# Variants of a minibinder against ribosome-binding factor A

The target was ribosome-binding factor A from Desulfurobacteriaceae.

Target sequence: MRERRRERLKSLLIRELSDILRIEIDLPDNAFVTIHDVHLSKDGSKVTVFISALKKEDAIKAVEILNKATGYIHHILGKRLKLKVVPRPEFVISPGDLL

Starting binder sequence: NEEEVRRRLREVREYMRRLRRLRKRAKTEESKALIDHLLDFLDALESIANHPEEGEDFLEYVEKYGGAFVMILESIEREVERENQ

Co-folded model of the target and the binder:
Amino acid sequence: MRERRRERLKSLLIRELSDILRIEIDLPDNAFVTIHDVHLSKDGSKVTVFISALKKEDAIKAVEILNKATGYIHHILGKRLKLKVVPRPEFVISPGDLL
Amino acid sequence: NEEEVRRRLREVREYMRRLRRLRKRAKTEESKALIDHLLDFLDALESIANHPEEGEDFLEYVEKYGGAFVMILESIEREVERENQ
Repeated sequence: MRERRRERLKSLLIRELSDILRIEIDLPDNAFVTIHDVHLSKDGSKVTVFISALKKEDAIKAVEILNKATGYIHHILGKRLKLKVVPRPEFVISPGDLL
Repeated sequence: NEEEVRRRLREVREYMRRLRRLRKRAKTEESKALIDHLLDFLDALESIANHPEEGEDFLEYVEKYGGAFVMILESIEREVERENQ
């Protein structure tokens, strides 16, 4: 439903989550962690975030830290976004990064 | 559609069982961590498939990531086999 609105929200989430990861989360030095893709559930309650990094060790460490900080990140999203339902993030490593 | 989703979801669950068995054989923390991350990825796909009307999104991600997933699974299986020699 409202496919164009959903696509705009996904783009906004990528931008906002990228900023949060860079500014609000204490990731290890020299980690070049990026958001490869997101999946926003149809009801808007959950966003699955596919993480990439230059080195798989950095992706592993980042995802462990990020999933421990899900509540904090969800709170910041709620403050930044004026949404009726604020998606709860869940972070996973893109499979190609584990090679 | 719904039949395709059910078929692929059954395949995802078969891979989850395969990974759980593999984890029991893994000897190093590195192998265990890699297996756990693949399981987390499959759990995310399963969660997408279980949400109402997410079937086409699920199939899209299976197609997008399936090849890389299988390559990594096979690589980890070879490493775990080496660990058990």

All structures and binding outcomes described here were predicted by computation, and none was measured.

## F41H

The first mutant put histidine in place of F41, in the binder's second helix. In the starting design, which served as the first reference, this phenylalanine lay against target F50 and P95. The predicted interaction lost strength, and the edit was dropped.

The mutant could not be placed reliably on the target. A smaller, more polar ring was probably a poorer partner for these two nonpolar side chains.

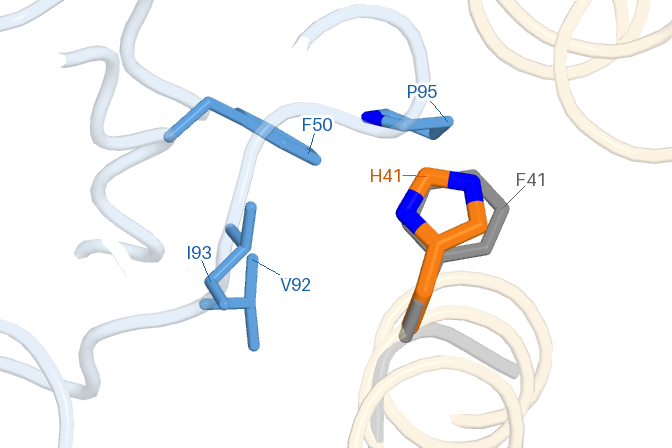
F41H is shown beside target F50, V92, I93 and P95, with the old side chain in gray, the new one in orange and the target's residues in blue. The close-ups each come from a single predicted structure, whose polar contacts are dashed; the text follows the consensus of the predictions, so the two can differ.

## Y61L

Y61, in the binder's third helix, was changed to leucine. The tyrosine had rested on target H39 and F50 and made a hydrogen bond to the backbone of target V38. For binding, Y61L was predicted to be highly beneficial, and this mutant became the reference.

Leucine kept the packing against H39 and F50 but gave up the hydrogen bond, while binder I72 lost contact with target P95 and G96. These losses did not explain the gain. One possibility is that the compact leucine fitted against the target's strands more easily than a long ring with a hydroxyl to accommodate.

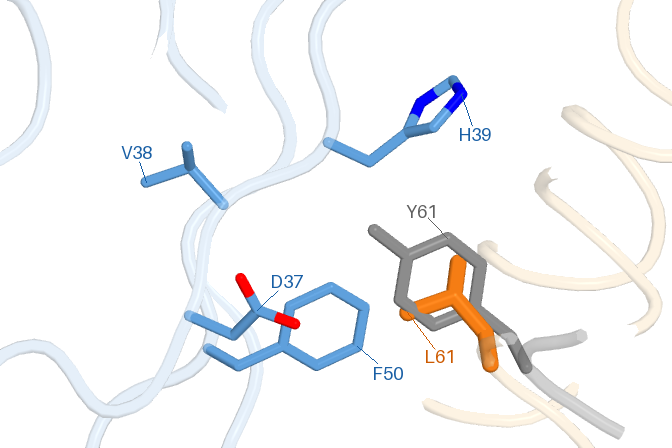
Y61L is shown with target D37, V38, H39 and F50.

## D40K

This edit reversed the charge of D40, a residue of the binder's second helix that only grazed target V92. With D40K, computed binding held roughly steady, and the reference kept its aspartate.

Lysine made the same marginal contact, and binder H37 picked up a contact with target V63. Position 40 seemed too peripheral for its charge to matter much.

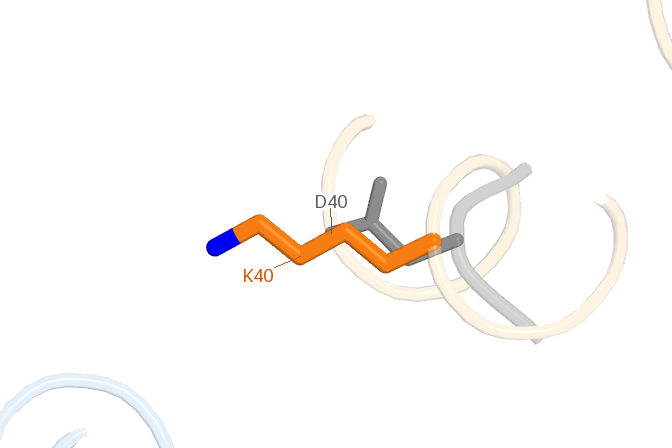
D40K is shown alone, with no target residue near enough to be drawn.

## I48L

I48, in the binder's second helix, leaned on target H39 and was exchanged for its isomer, leucine. The edit was expected to leave the binder far less able to bind, and it was set aside.

Leucine still reached H39, and new contacts joined binder H37 to target V63 and binder E53 to target K42. However, binder Y65 lost its hydrogen bond to target H36, and binder F69 came away from target P95. Isoleucine branches closer to the backbone than leucine does, and that shape may have helped to seat the neighboring helix as well as its own.

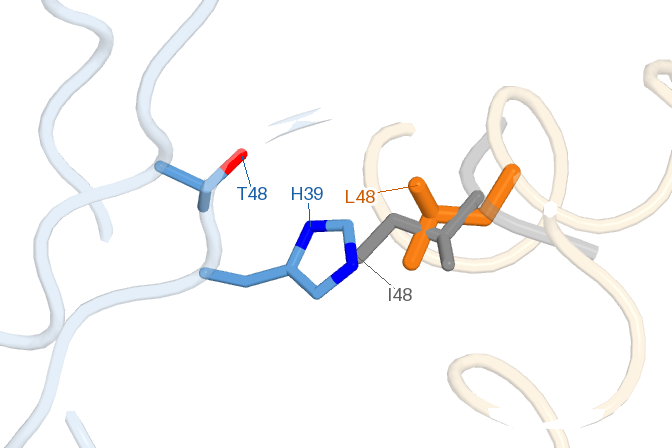
I48L is shown with target H39 and T48.

## L38I

The opposite exchange was made at L38, which extended from the binder's second helix to L98, near the target's C-terminus. The modelled interaction kept about the strength of the reference, so leucine stayed.

Isoleucine only brushed L98. Binder E53 gained a contact with target K42, and binder F69 lost its contact with target P95. Close packing against L98 apparently contributed little. The result also suggested that losing the F69 contact was not enough to account for the cost of I48L.

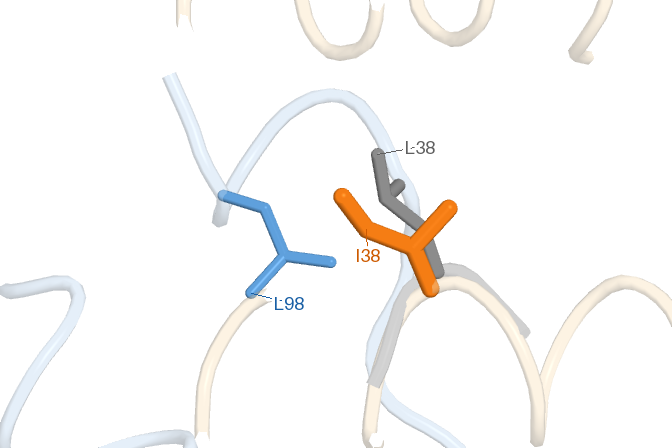
L38I is shown with target L98.

## E54V

Valine replaced E54, in the loop between the binder's second and third helices. The glutamate had formed hydrogen bonds to target H39 and the backbone of target K42, while lying against target S41 and K42. E54V was predicted to be strongly detrimental to binding and was not retained.

No dependable bound arrangement emerged. Valine is short and its side chain cannot accept hydrogen bonds, so the binder's loop probably lost its attachment to the target.

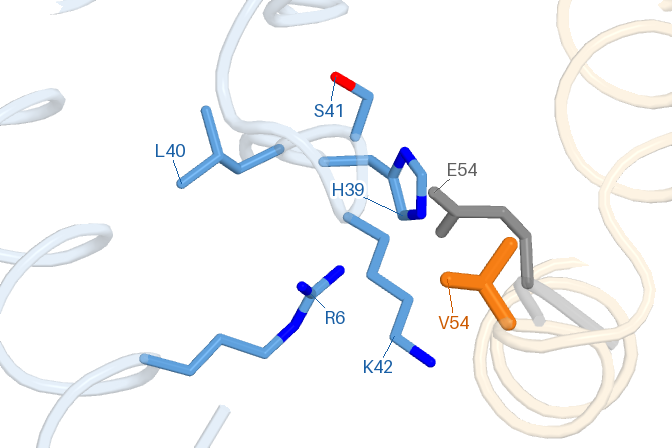
E54V is shown with target R6, H39, L40, S41 and K42.

## F41Y

This edit added a hydroxyl to binder F41, the ring that met target F50 and P95. With F41Y, predicted binding weakened, and the reference was unchanged.

Tyrosine preserved both contacts. Along the same helix, binder L34 gained contacts with target K56 and I60, binder H37 met target V63, and binder L38 left target L98. The hydroxyl may have been awkward to bury in a nonpolar site, nudging the helix into new contacts that did not repay the cost.

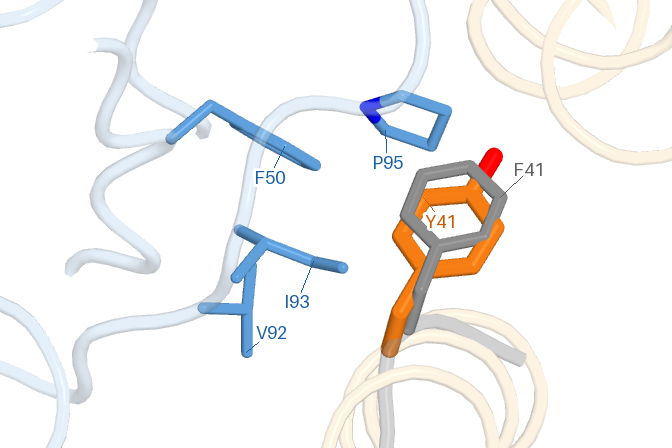
F41Y is shown with target F50, V92, I93 and P95.

## E54R

Binder E54, hydrogen-bonded to target H39 and the K42 backbone, was next changed to arginine. The resulting binder was predicted to be much less able to bind, and glutamate was kept.

The mutant's position on the target was uncertain. Arginine is long and polar, but it donates hydrogen bonds where glutamate accepts them. Its positive charge was probably also unwelcome beside target K42.

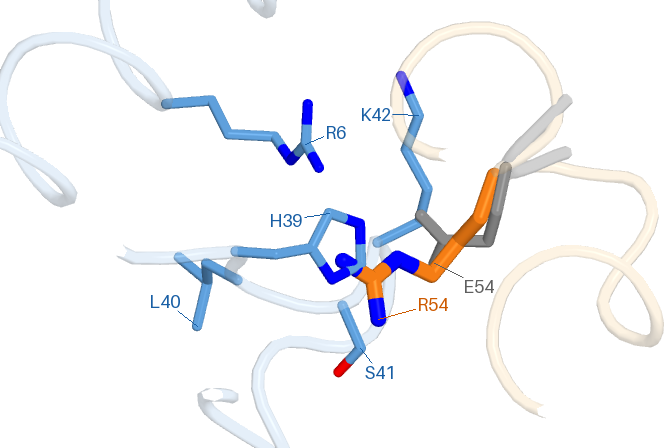
E54R is shown laid onto the earlier design's pose, with target R6, H39, L40, S41 and K42.

## F41W

Tryptophan was placed at binder position 41, where phenylalanine sat against target F50 and P95. The computed interaction lost a great deal of strength against the reference, and the edit was discarded.

The prediction gave no trustworthy complex from which to read contacts, but the double ring was plausibly too bulky. Together with histidine and tyrosine, it pointed to a site suited to a wholly nonpolar ring of phenylalanine's size.

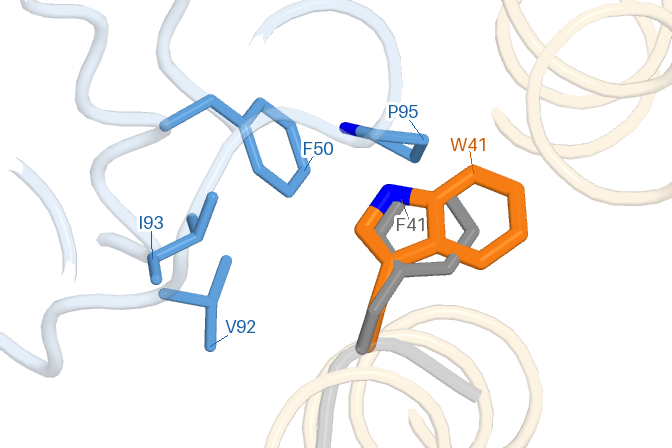
F41W is shown with target F50, V92, I93 and P95.

## Y65R

Y65, in the binder's third helix, became arginine. The tyrosine had made a hydrogen bond to target H36 and spread its ring across target H36, F50 and P95. For modelled binding, Y65R was severely detrimental, and it was not carried forward.

Arginine kept a hydrogen bond to H36 and added a salt bridge to target D37. The ring's packing disappeared, however, as did the contact between binder A68 and target P95. A new charge pair was apparently poor compensation for leaving this patch of rings uncovered.

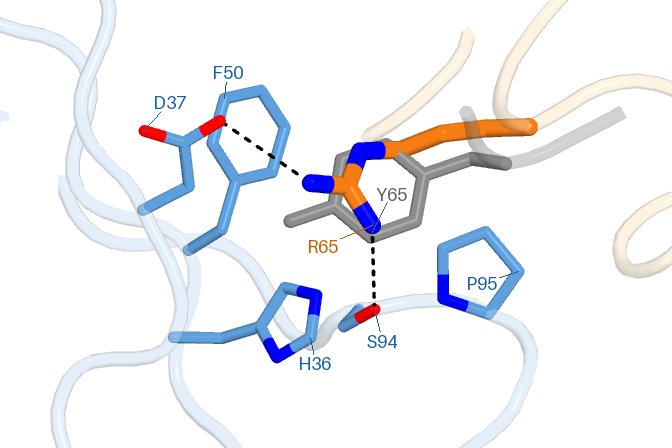
Y65R is shown with target H36, D37, F50, S94 and P95.

## H37S

H37, in the binder's second helix, touched I60 in a target helix and I93 in a target strand. It was shortened to serine. With H37S, predicted binding improved, and the design carrying both Y61L and H37S became the reference.

Serine retained only the contact with I93. Binder L34 took up the contact with I60, binder Y65 reached target S94, and binder I72 regained target P95, while binder L38 parted from target L98. Removing the histidine ring may have let both helices settle more comfortably on the target.

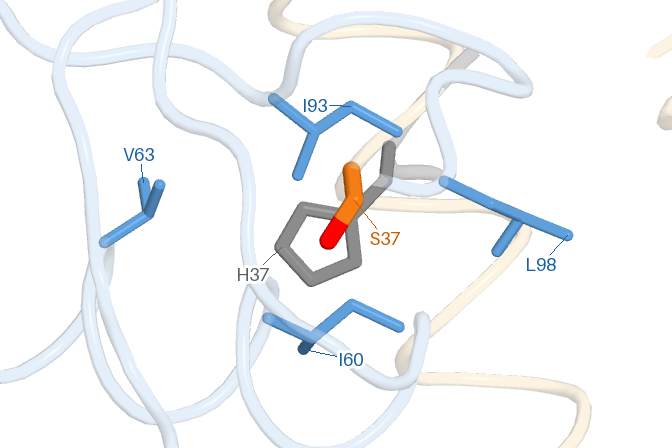
H37S is shown with target I60, V63, I93 and L98.

## I48Q

Glutamine was substituted for binder I48, the nonpolar neighbor of target H39. The edit was expected to leave the binder far less able to bind than the new reference, and it was rejected.

The mutant had no well-defined placement on the target. A flexible, polar side chain presumably could not supply the firm packing of isoleucine. Given the earlier leucine result, both shape and nonpolar character seemed to matter here.

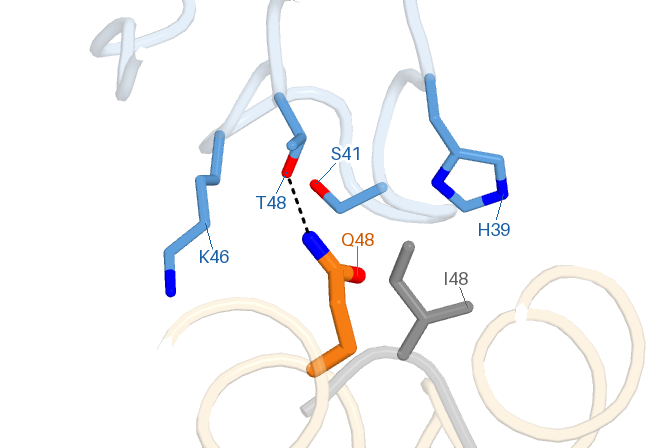
I48Q is shown with target H39, S41, K46 and T48.

## I72A

I72, in the binder's third helix, contacted target P95 and was trimmed to alanine. The predicted interaction stayed about as strong as that of the reference, which kept its isoleucine.

Alanine touched target L98 instead, as did binder S37 and L38, and binder K64 packed against target D37. Binder S37 lost target I93, and binder Y65 lost target S94. This part of the interface seemed able to trade one set of contacts for another, with little need for bulk at position 72.

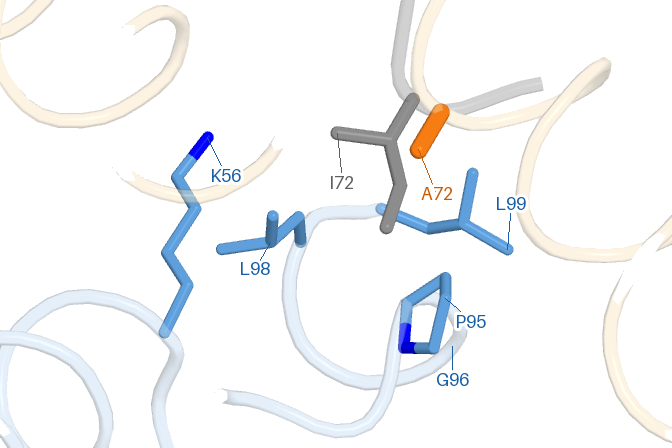
I72A is shown with target K56, P95, G96, L98 and L99.

## E54K

Lysine took the place of binder E54, which in this reference lay along target K42 and made hydrogen bonds to its backbone and to target H39. E54K was computed to be very detrimental to binding, and the reference stood.

Lysine made neither hydrogen bond and scarcely reached K42, and binder Y65 lost its contact with target S94. Like valine and arginine, lysine lacks a side-chain acceptor, which was the simplest explanation for all three results. Repulsion from K42 may have added to the penalty.

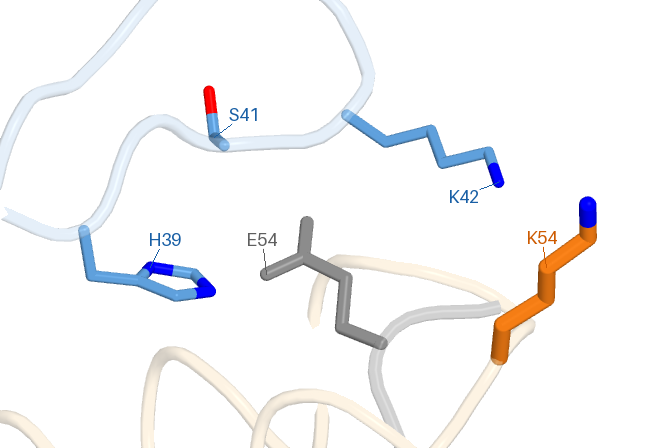
E54K is shown with target H39, S41 and K42.

## Y65L

Binder Y65 was changed to leucine. The tyrosine had been hydrogen-bonded to target H36 and had covered target H36, F50, S94 and P95. With Y65L, modelled binding weakened, so tyrosine remained.

Leucine held on to F50 alone, and binder S47 lost its hydrogen bond to target K46. The penalty was milder than that of arginine, although the references differed. Nonpolar packing probably supplied part of what this site needed, while tyrosine offered both a broader face and a hydrogen bond.

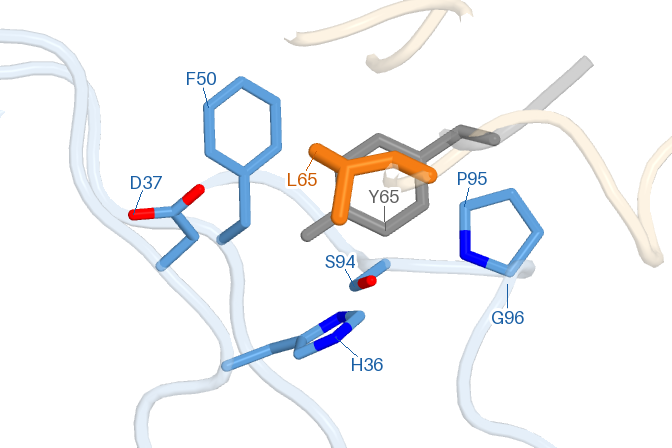
Y65L is shown with target H36, D37, F50, S94, P95 and G96.

## D57L

D57, in the binder's third helix, was replaced by leucine. The aspartate had formed salt bridges with target R6 and K42, and it both touched and hydrogen-bonded to target H39. The mutant was predicted to be much less able to bind and was not pursued.

Leucine stayed against H39 but made none of the polar interactions. Binder L61 also lost H39, and binder F69 lost target P95. The two side chains branch in a similar way, so the loss most likely reflected the missing carboxylate, which had linked two positive residues and the histidine.

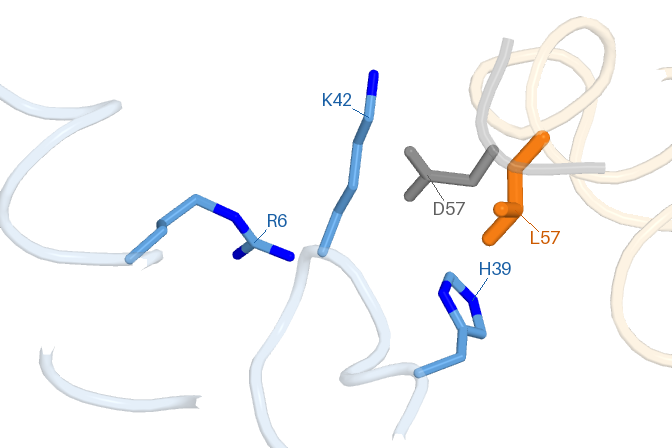
D57L is shown with target R6, H39 and K42.

## D40K again

The charge reversal at binder D40 was repeated with H37S now present. The aspartate still made only glancing contact with target V92. The computed interaction roughly matched the reference in strength, and the edit was not adopted.

Lysine skimmed V92 in the same way, and no other contact changed. The agreement between the two backgrounds supported the view that this position contributed little to recognition.

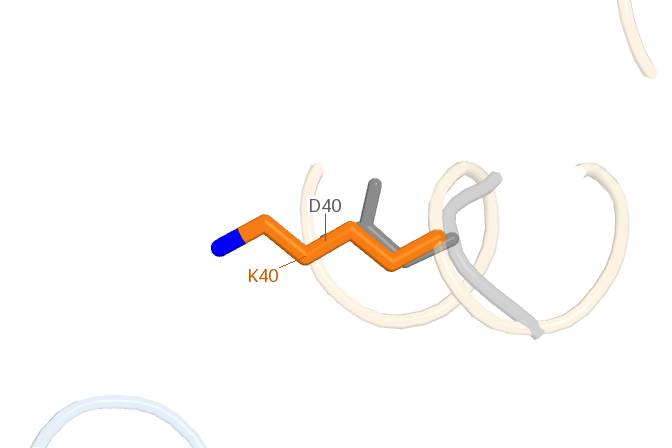
D40K is shown with no target residue close enough to include.

## I48L again

Binder I48, still resting on target H39, was also changed to leucine in the presence of H37S. For predicted binding, I48L was detrimental, though less sharply than before, and isoleucine was retained.

Leucine again kept the H39 contact, while binder Y65 lost its hydrogen bond to target H36 and binder F69 lost target P95. Y65 also left target S94. The recurring losses suggested that side-chain shape at position 48 influenced how the third helix met the target.

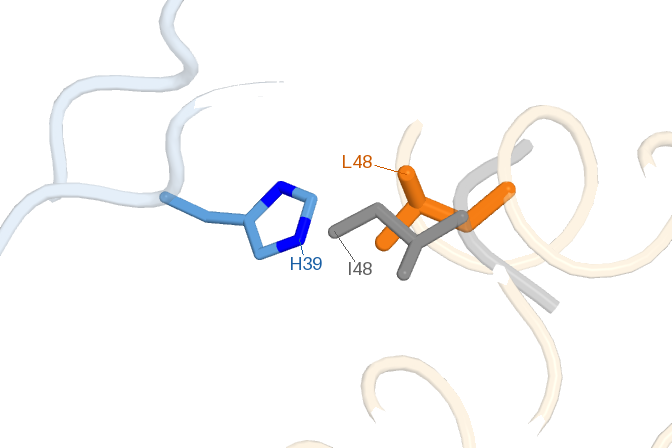
I48L is shown with target H39.

## The final design

The best design overall carried Y61L and H37S. It was predicted to bind far better than the starting design, and its interface was modelled with confidence.

Final binder sequence: NEEEVRRRLREVREYMRRLRRLRKRAKTEESKALIDSLLDFLDALESIANHPEEGEDFLELVEKYGGAFVMILESIEREVERENQ

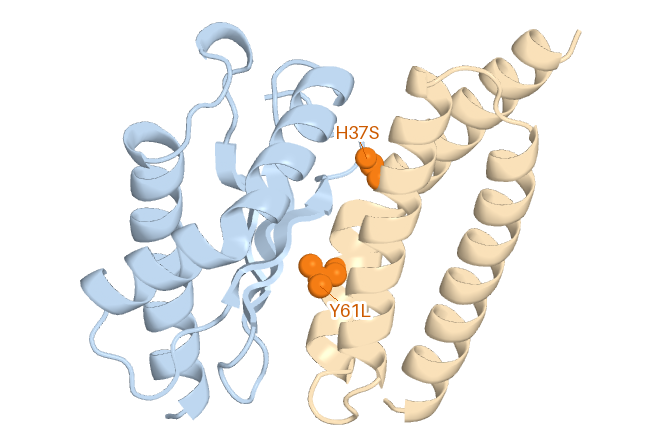
The whole final complex is shown with the target in pale blue, the binder in pale orange and the side chains changed by H37S and Y61L as orange spheres.

## What this target wants from a binder

The predictions favored a binder that served two neighboring patches. At the polar patch formed by target R6, H39 and K42, they favored carboxylates at binder positions 54 and 57, with E54 making hydrogen bonds and D57 adding salt bridges. Beside these, target H39 was best matched by isoleucine at binder position 48 and by leucine, in preference to tyrosine, at 61.

At the more nonpolar patch around target F50 and P95, the predictions favored two particular binder rings: phenylalanine at 41, and tyrosine at 65, which also made a hydrogen bond to target H36. Nearby, a small serine was preferred to histidine at binder position 37. Binder positions 38, 40 and 72 tolerated the edits tried.

The changes to avoid, by these predictions, were removing either carboxylate, altering the branching or polarity at 48, using a larger or more polar ring at 41, and giving up the ring at 65. Fit appeared to matter more than added contacts, since a mutant with a new salt bridge fared far worse, while the largest predicted gain came with the loss of a hydrogen bond.